Tuning a minibinder against CheD

The target is the probable chemoreceptor glutamine deamidase CheD from Desulfobotulus. Its binding site combines the edge of a beta sheet, a neighboring helical surface and the surrounding loops, which a 77-residue minibinder meets mainly with a strand and a helix.

Target sequence: MTDNQEILPSYLLRPGFLFIPDEGTVISAVLGSCVAVALFDRKNKKGGMNHFLYPHAPDAKNATTFYGNVATSTLIRIFLKEQPSRKHLEAMIFGGAVHASMPQAQKVAEKNINIAQSLLEKAGITVSVADTGGNRGRKVIFDTLSGESLVYRVERLRSGDWYPYEGMR

Starting binder: MENLYQYQDNGGGFVQSKNPDTFASMVLILALFRGRVEASEEEIERLIKEFIEEIKDVEDPEEIYRKAEEFVEEYLK

Here is the predicted structure of the unmutated complex.
């Protein structure tokens, strides 16, 4: 059975993207202070993942998937539509690292982790993996067919991958 | 290379799916956020199903996105 695994398409999930493939897909993300939430439906063998930059949309007109409250709520609602029984759902949370040279990003990173955790708790969805915080970036690989994830610590990230907050001061 | 439904809004957010119903669900949920719609999970589920049926003959992702905005505006009347 394990020897007959399909070769799955791959997808690089950039900051601000929300992707829910219809078929088995290997989703990867490079995470500094951003957070990614993955959901997996064990019964239907479907997964999806977001990659958000800020914890909360500043106002309704700017409600986009850049913001954790929007991106995570959207991800949850899509999965609950197809799988109302939460016992078949599991979530994974990744990211929220802060490079030692940029301690001022600590608050945003912590709030990103907290909004993901809070929304999943409110929805009654079990968080099976939480690989968050610290001072090293991550590369995450998530298989939407199997629900398996791999996390690699990354020694060096480009500054844009640490803090994709272009134009922030 | 594939039948991919996708939309990137002016705020830089990006939603993507090969499934038209999943795509429609995502864009409607985003429109509900923008419209400040406060509704139960059951009502949101009903709205999603109703919207998917309304746009079943629409192929253009930008038109589906625009129709989601209109759908929410009608709901709020």
């Amino acid at each position: 059975m394990t020897d007959n695994q399909e070769i799955l398409p791959s997808y690089l999930l950039r900051p601000g993207f929300l992707f829910i493939p219809d078929e088995g897909t290997v989703i990867s993300a490079v995470l500094g202070s951003c957070v990614a939430v993955a959901l997996f439906d064990r019964k239907n063998k479907k997964g999806g993942m977001n990659h958000f930059l800020y914890p909360h949309a500043p106002d309704a007109k700017n409600a986009t998937t850049f913001y954790g409250n929007v991106a995570t709520s959207t991800l949850i609602r899509i999965f609950l539509k197809e799988q109302p029984s939460r016992k078949h759902l599991e979530a994974m949370i990744f990211g929220g690292a802060v490079h030692a040279s940029m301690p001022q990003a600590q608050k945003v990173a912590e709030k990103n982790i907290n909004i993901a955790q809070s929304l999943l708790e409110k929805a009654g969805i079990t968080v099976s993996v939480a690989d968050t915080g610290g001072n090293r970036g991550r590369k995450v690989i998530f298989d939407t067919l199997s629900g398996e994830s791999l996390v690699y610590r990354v020694e060096r990230l480009r500054s844009g991958d640490w803090y994709p907050y272009e134009g922030m001061r | 290379m594939e039948n991919l439904y996708q939309y990137q809004d002016n705020g830089g957010g990006f939603v993507q799916s090969k499934n038209p119903d999943t795509f429609a669900s995502m864009v409607l949920i985003l429109a509900l956020f923008r419209g400040r719609v406060e509704a139960s999970e059951e009502e949101i589920e009903r709205l999603i199903k109703e919207f998917i049926e309304e746009i079943k003959d629409v192929e253009d992702p930008e038109e589906i996105y625009r129709k989601a905005e209109e759908f929410v505006e009608e709901y709020l009347k």

Every structure, gain, loss and tie described here is computed rather than measured. Each round mutates the working design, meaning the best binder so far.

Round 1. Binder F33, on the first helix, rests against target A63, V70 and S73. What does F33->D do to binding? Prediction: Decline. The variant has no reliable bound structure, but a short, charged side chain is probably a poor substitute for a ring on this largely nonpolar patch.

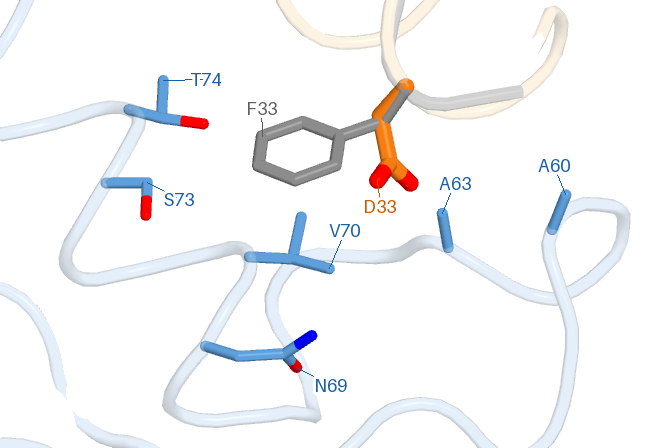
F33->D overlaid on the earlier pose, with the old side chain gray, the new one orange and target residues, including A63, V70 and S73, blue. In every panel, a dashed line is a polar contact in that particular model; only those that persist from model to model count as bonds in the text.

Round 2. Binder Q16, on the second strand, hydrogen bonds to target Y11, touches F19 and pairs with the L18 backbone. Is Q16->D+F33->D, which also replaces the ring beside target V70, neutral for binding? Prediction: No, it is detrimental. The pose is uncertain, and since F33->D loses by itself, the effect of D16 is unknown.

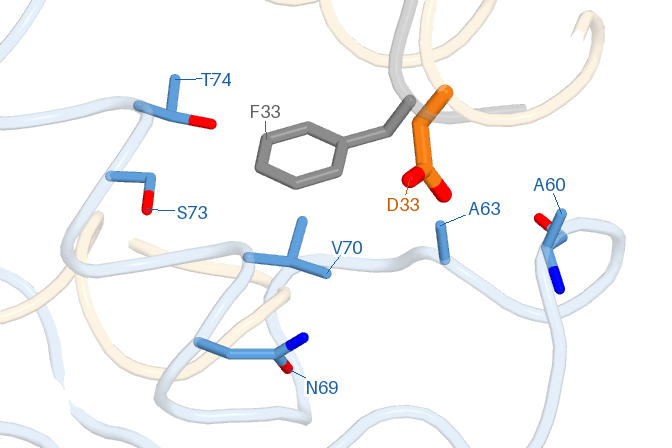
F33->D overlaid on the earlier pose, near target A63, V70 and S73.

Round 3. Binder G11, in a loop, grazes target T64 and F66, while binder I44, on the second helix, just reaches target R77. Before G11->Y+I44->R goes on an order sheet, does it hurt binding? Prediction: Yes, binding suffers. No dependable pose emerges. Losing glycine's flexibility or bringing a positive charge near target R77 could be responsible.

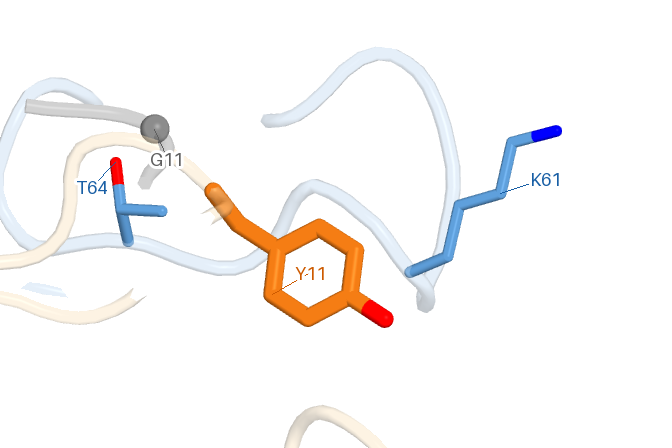
G11->Y overlaid on the earlier pose, near target K61 and T64.

Round 4. Binder S25, on the first helix, lightly brushes target I78 and K81. Would S25->E compromise the binder's hold? Prediction: Yes, it likely would. Glutamate looks like a natural partner for the lysine, but the variant cannot be placed with confidence, so contacts do not explain the loss.

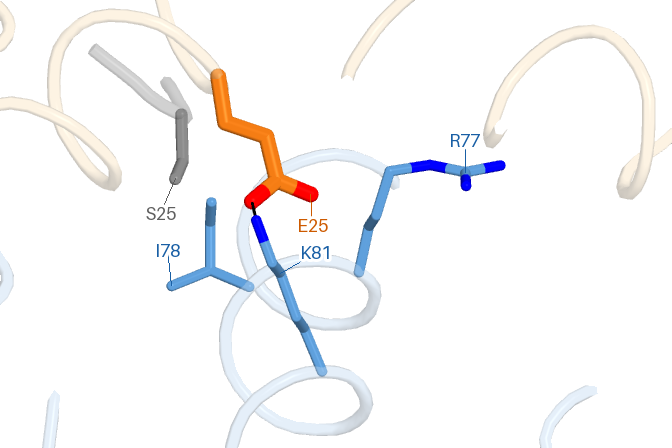
S25->E beside target R77, I78 and K81.

Round 5. Binder F14, on the second strand, lies against target F17, and its backbone hydrogen bonds to target G16, L18 and T65. What is the binding outcome of F14->Q? Prediction: An improvement, and Q14 joins the working design. It keeps those contacts, while binder Q16 now touches target F17. The contacts explain little, though a slender polar side chain may fit this sheet edge better than a ring.

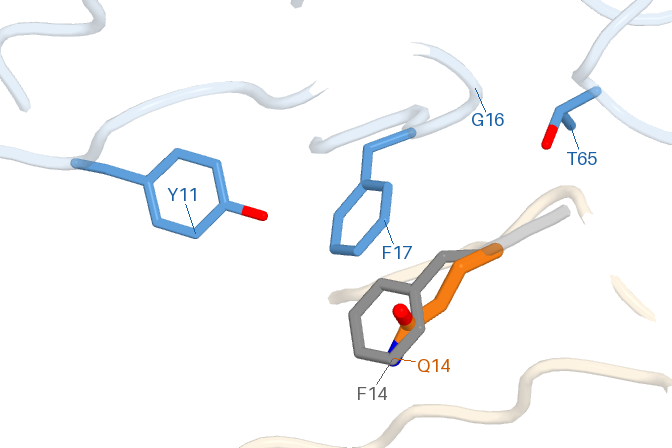
F14->Q among target Y11, G16, F17 and T65.

Round 6. Binder R34, on the first helix, skims target A60, K61 and A63, and binder E45, on the second, barely reaches target K81. Is it correct that R34->Y+E45->R outperforms the working design? Prediction: Incorrect; it underperforms badly. Its placement is unresolved. Arginine may repel target K81, or tyrosine may fit the loop poorly.

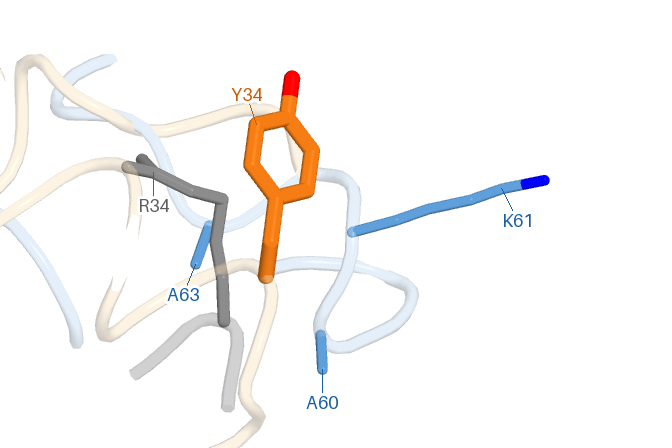
R34->Y overlaid on the earlier pose, near target A60, K61 and A63.

Round 7. Binder G13, on the second strand, makes glancing contact with target G16, T64, T65 and F66. Which word describes the binding consequence of G13->Q? Prediction: Decline, and a steep one. No convincing complex results, perhaps because there is no room for a side chain where the strand passes the target loop.

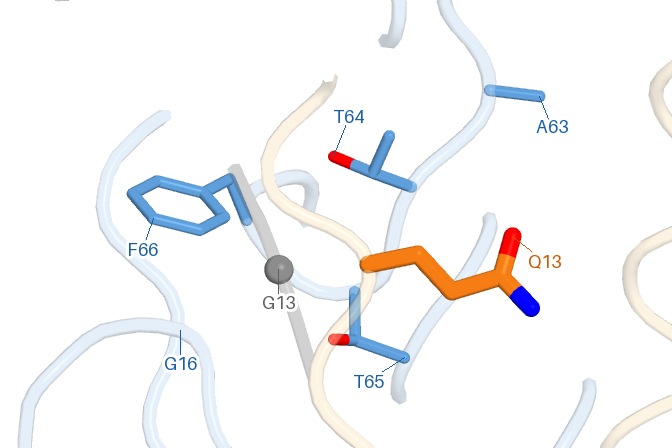
G13->Q beside target G16, T64, T65 and F66.

Round 8. Binder D9, on the first strand, touches target T64, and binder I29, on the first helix, nestles against target T74, R77 and I78. Is D9->E+I29->R neutral for binding? Prediction: No, it is highly detrimental. Without a trustworthy pose the cause is uncertain, but a plausible one is putting arginine into a hydrophobic contact beside target R77.

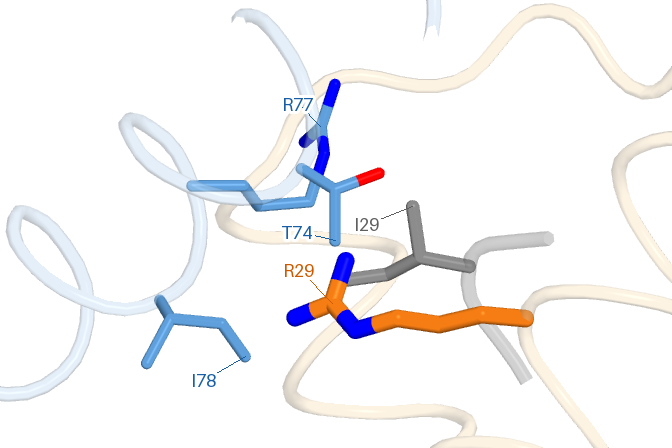
I29->R overlaid on the earlier pose, near target T74, R77 and I78.

Round 9. Binder S25 sits at the fringe of target I78 and K81, while binder E41, on the second helix, forms a salt bridge with target R77. Before ordering S25->E+E41->D, should we expect it to hurt binding? Prediction: No, it actually helps, and both mutations are kept. E25 forms a salt bridge with target K81, and D41 preserves the one with R77. Since S25->E alone loses in round 4, its value may depend on the shorter acid at 41, on binder Q14, or on both.

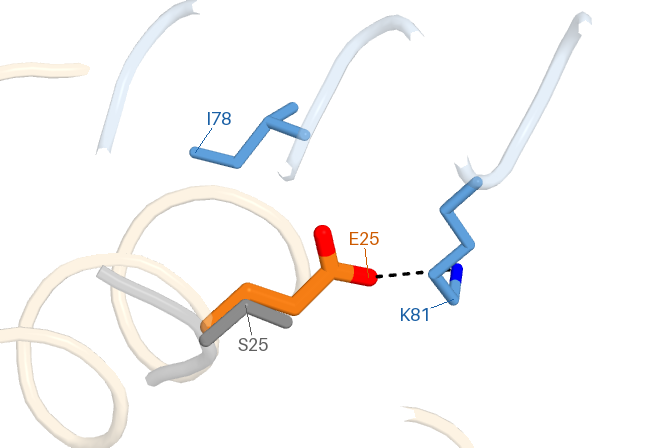
S25->E beside target I78 and K81.

Round 10. Binder Q16 hydrogen bonds to target Y11, leans on Y11, F17 and F19, and pairs with the backbone of target L18 and I20. Would Q16->S compromise the hold? Prediction: Unlikely; the hold would probably tighten greatly, and S16 is carried forward. Serine keeps the hydrogen bonds and the F19 contact. New hydrogen bonds link binder Q14 to target Y11, binder T22 to target D22, and the backbones of binder K18 and target P21. The smaller side chain may let the whole strand settle in.

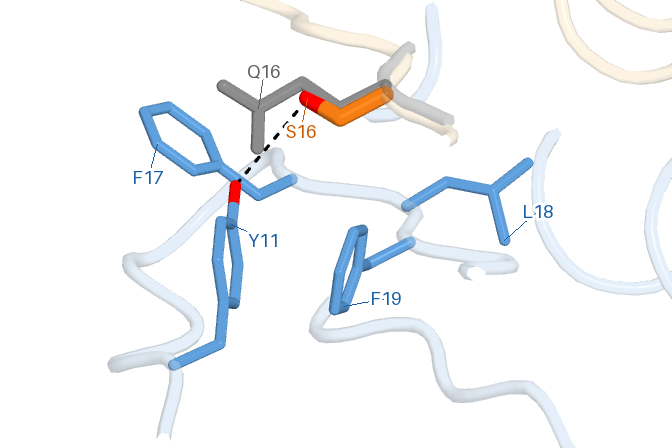
Q16->S among target Y11, F17, L18 and F19.

Round 11. Binder D9 contacts target T64, and binder R36, in a loop, contacts target A60. What is the binding outcome of D9->E+R36->D? Prediction: No meaningful shift, so the working design stands. Both contacts persist and E9 adds hydrogen bonds to target T65, but binder L4 and M26 lose touch with target F19 and T74, respectively. Gains and losses may cancel.

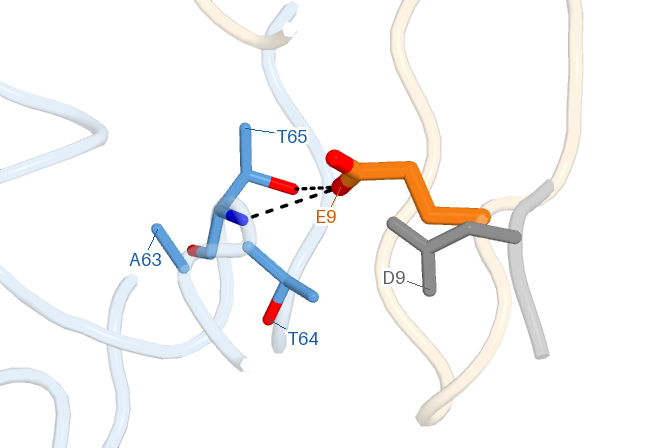
D9->E beside target A63, T64 and T65.

Round 12. Binder D41 pairs its charge with target R77. Is it correct that D41->Q binds better than the working design? Prediction: Incorrect; it is on par, and D41 stays. Glutamine lies against target R77 and hydrogen bonds to it, while binder E45 and I48 reach target K81. These contacts apparently make up for the salt bridge.

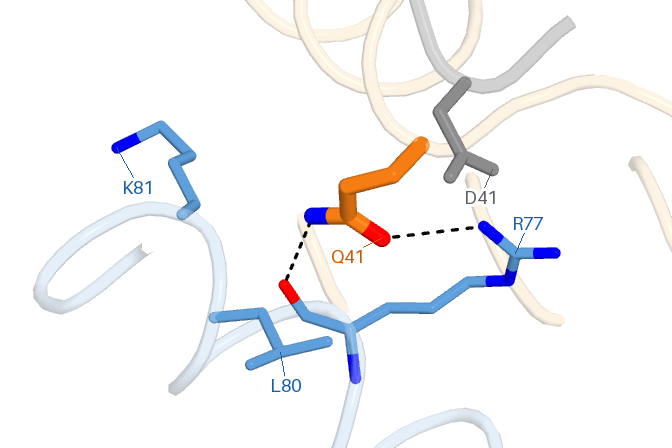
D41->Q beside target R77, L80 and K81.

Round 13. Binder G11 only grazes target F66. What effect does G11->W have on binding? Prediction: None, so glycine remains. Tryptophan hydrogen bonds to target N62 and rests on N62 and T64, while binder D9 trades its packing against T64 for a hydrogen bond. This loop seems to have room for a ring without profiting from it.

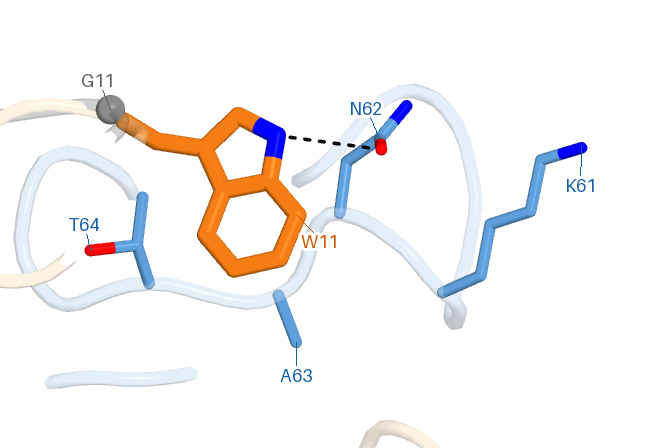
G11->W beside target N62 and T64.

Round 14. Binder Q14 hydrogen bonds to target Y11, touches target F17 and helps pair the strands. Is the reversal Q14->F neutral for binding? Prediction: No, it is strongly detrimental. Backbone pairing at 14 survives, but the Y11 bond goes, as does the link between binder K18 and target P21. Phenylalanine lacks the amide that this polar network seems to need.

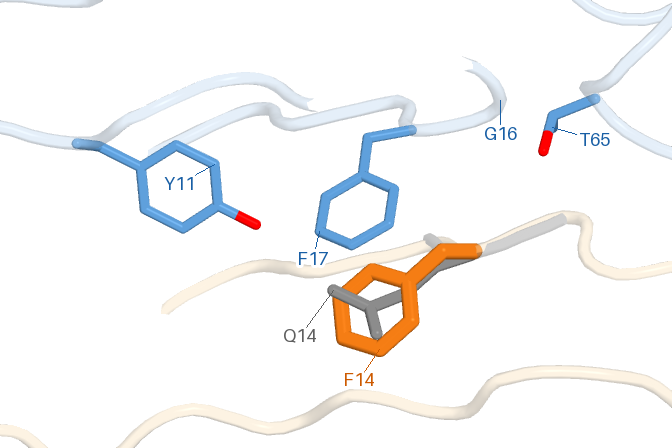
Q14->F among target Y11, G16, F17 and T65.

Round 15. Binder G12, on the second strand, scarcely meets target F17 and F66. Before G12->N is ordered, does it look harmful to binding? Prediction: Yes, binding suffers severely. N12 gains packing and a backbone hydrogen bond with target T64, but binder L4 leaves target F19, and binder Q14 and K18 lose their bonds to target Y11 and P21. A side chain here may push the strand out of position.

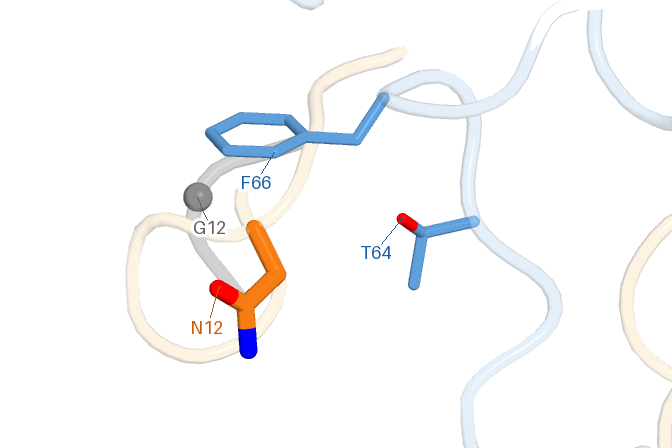
G12->N beside target T64 and F66.

Round 16. Binder Q14 lies along target F17 and bonds to target Y11. Would Q14->W compromise the hold? Prediction: Yes, it likely would. Tryptophan keeps the backbone pairing, and new contacts appear elsewhere with target K61, T65 and T74. However, the bond from 14 to Y11 disappears, along with binder L4's contact with target F19, K18's bond to target P21 and E25's salt bridge. Again, a ring seems to suit this position less well than an amide.

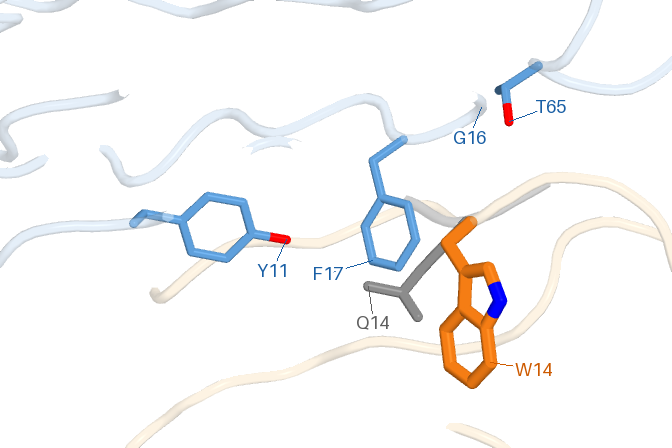
Q14->W among target Y11, G16, F17 and T65.

Round 17. Binder S16 hydrogen bonds to target Y11, and binder I29 sits against target T74, R77 and I78. What is the binding outcome of S16->A+I29->L? Prediction: A large reduction. Leucine keeps the same partners, but target Y11 loses its bonds to binder positions 14 and 16, and binder K18 loses its bond to target P21. The missing hydroxyl is the likelier cause, although neither mutation is tested alone.

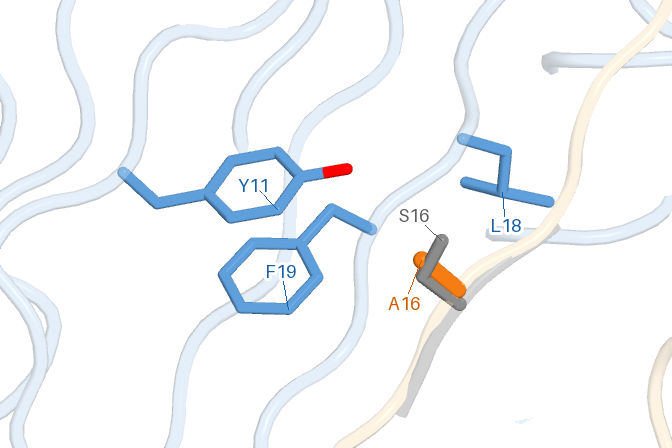
S16->A beside target Y11, L18 and F19.

Round 18. Binder R34 now lies across target A60, K61 and A63 and hydrogen bonds to the A63 backbone. Is it correct that R34->Q outperforms the working design? Prediction: Incorrect; performance is on par, and R34 stays. Glutamine keeps the hydrogen bond but not the packing, and binder L30 parts from target T65, suggesting that these packing contacts contribute little.

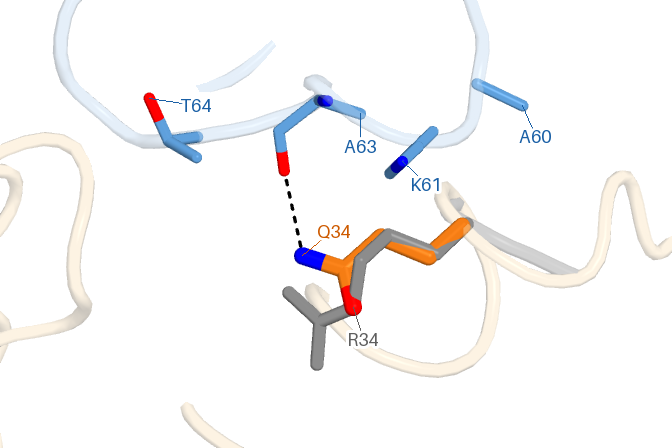
R34->Q beside target A60, K61 and A63.

The best design overall comes from round 10. It carries F14->Q+Q16->S+S25->E+E41->D and is predicted to bind far better than the start, with a confidently modelled interface.

Final binder: MENLYQYQDNGGGQVSSKNPDTFAEMVLILALFRGRVEASDEEIERLIKEFIEEIKDVEDPEEIYRKAEEFVEEYLK

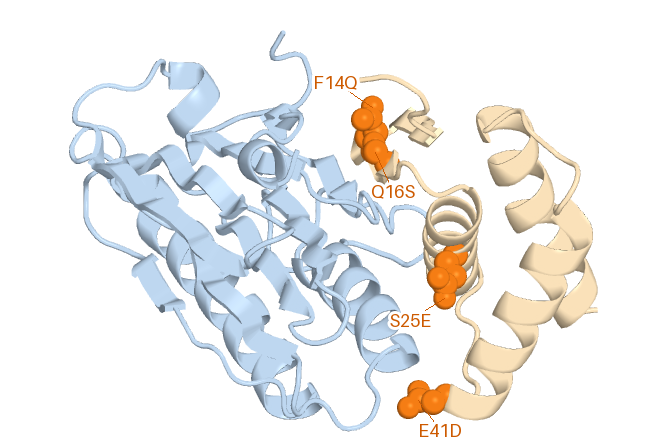
The final complex, with the target pale blue, the binder pale orange and side chains that differ from the start as orange spheres.

The predictions favor a binder strand that pairs with the backbone of target G16, L18 and I20, with glutamine at 14 and a small hydroxyl side chain at 16 both bonding to target Y11. Alongside it, hydrophobic binder M26, I29 and F33 cover the target helix around V70, T74 and I78. Acids at binder 25 and 41 meet target K81 and R77, though E25 is favored only in the company of Q14 and a changed residue 41, where glutamine serves about as well as aspartate. Binder positions 9, 11, 34 and 36 tolerate some substitutions. The predictions argue against replacing the binder's glycines at 12 and 13, against aromatic rings at 14 and aspartate at 33, and, on the weaker evidence of paired mutations, against alanine at 16 and arginine at 29.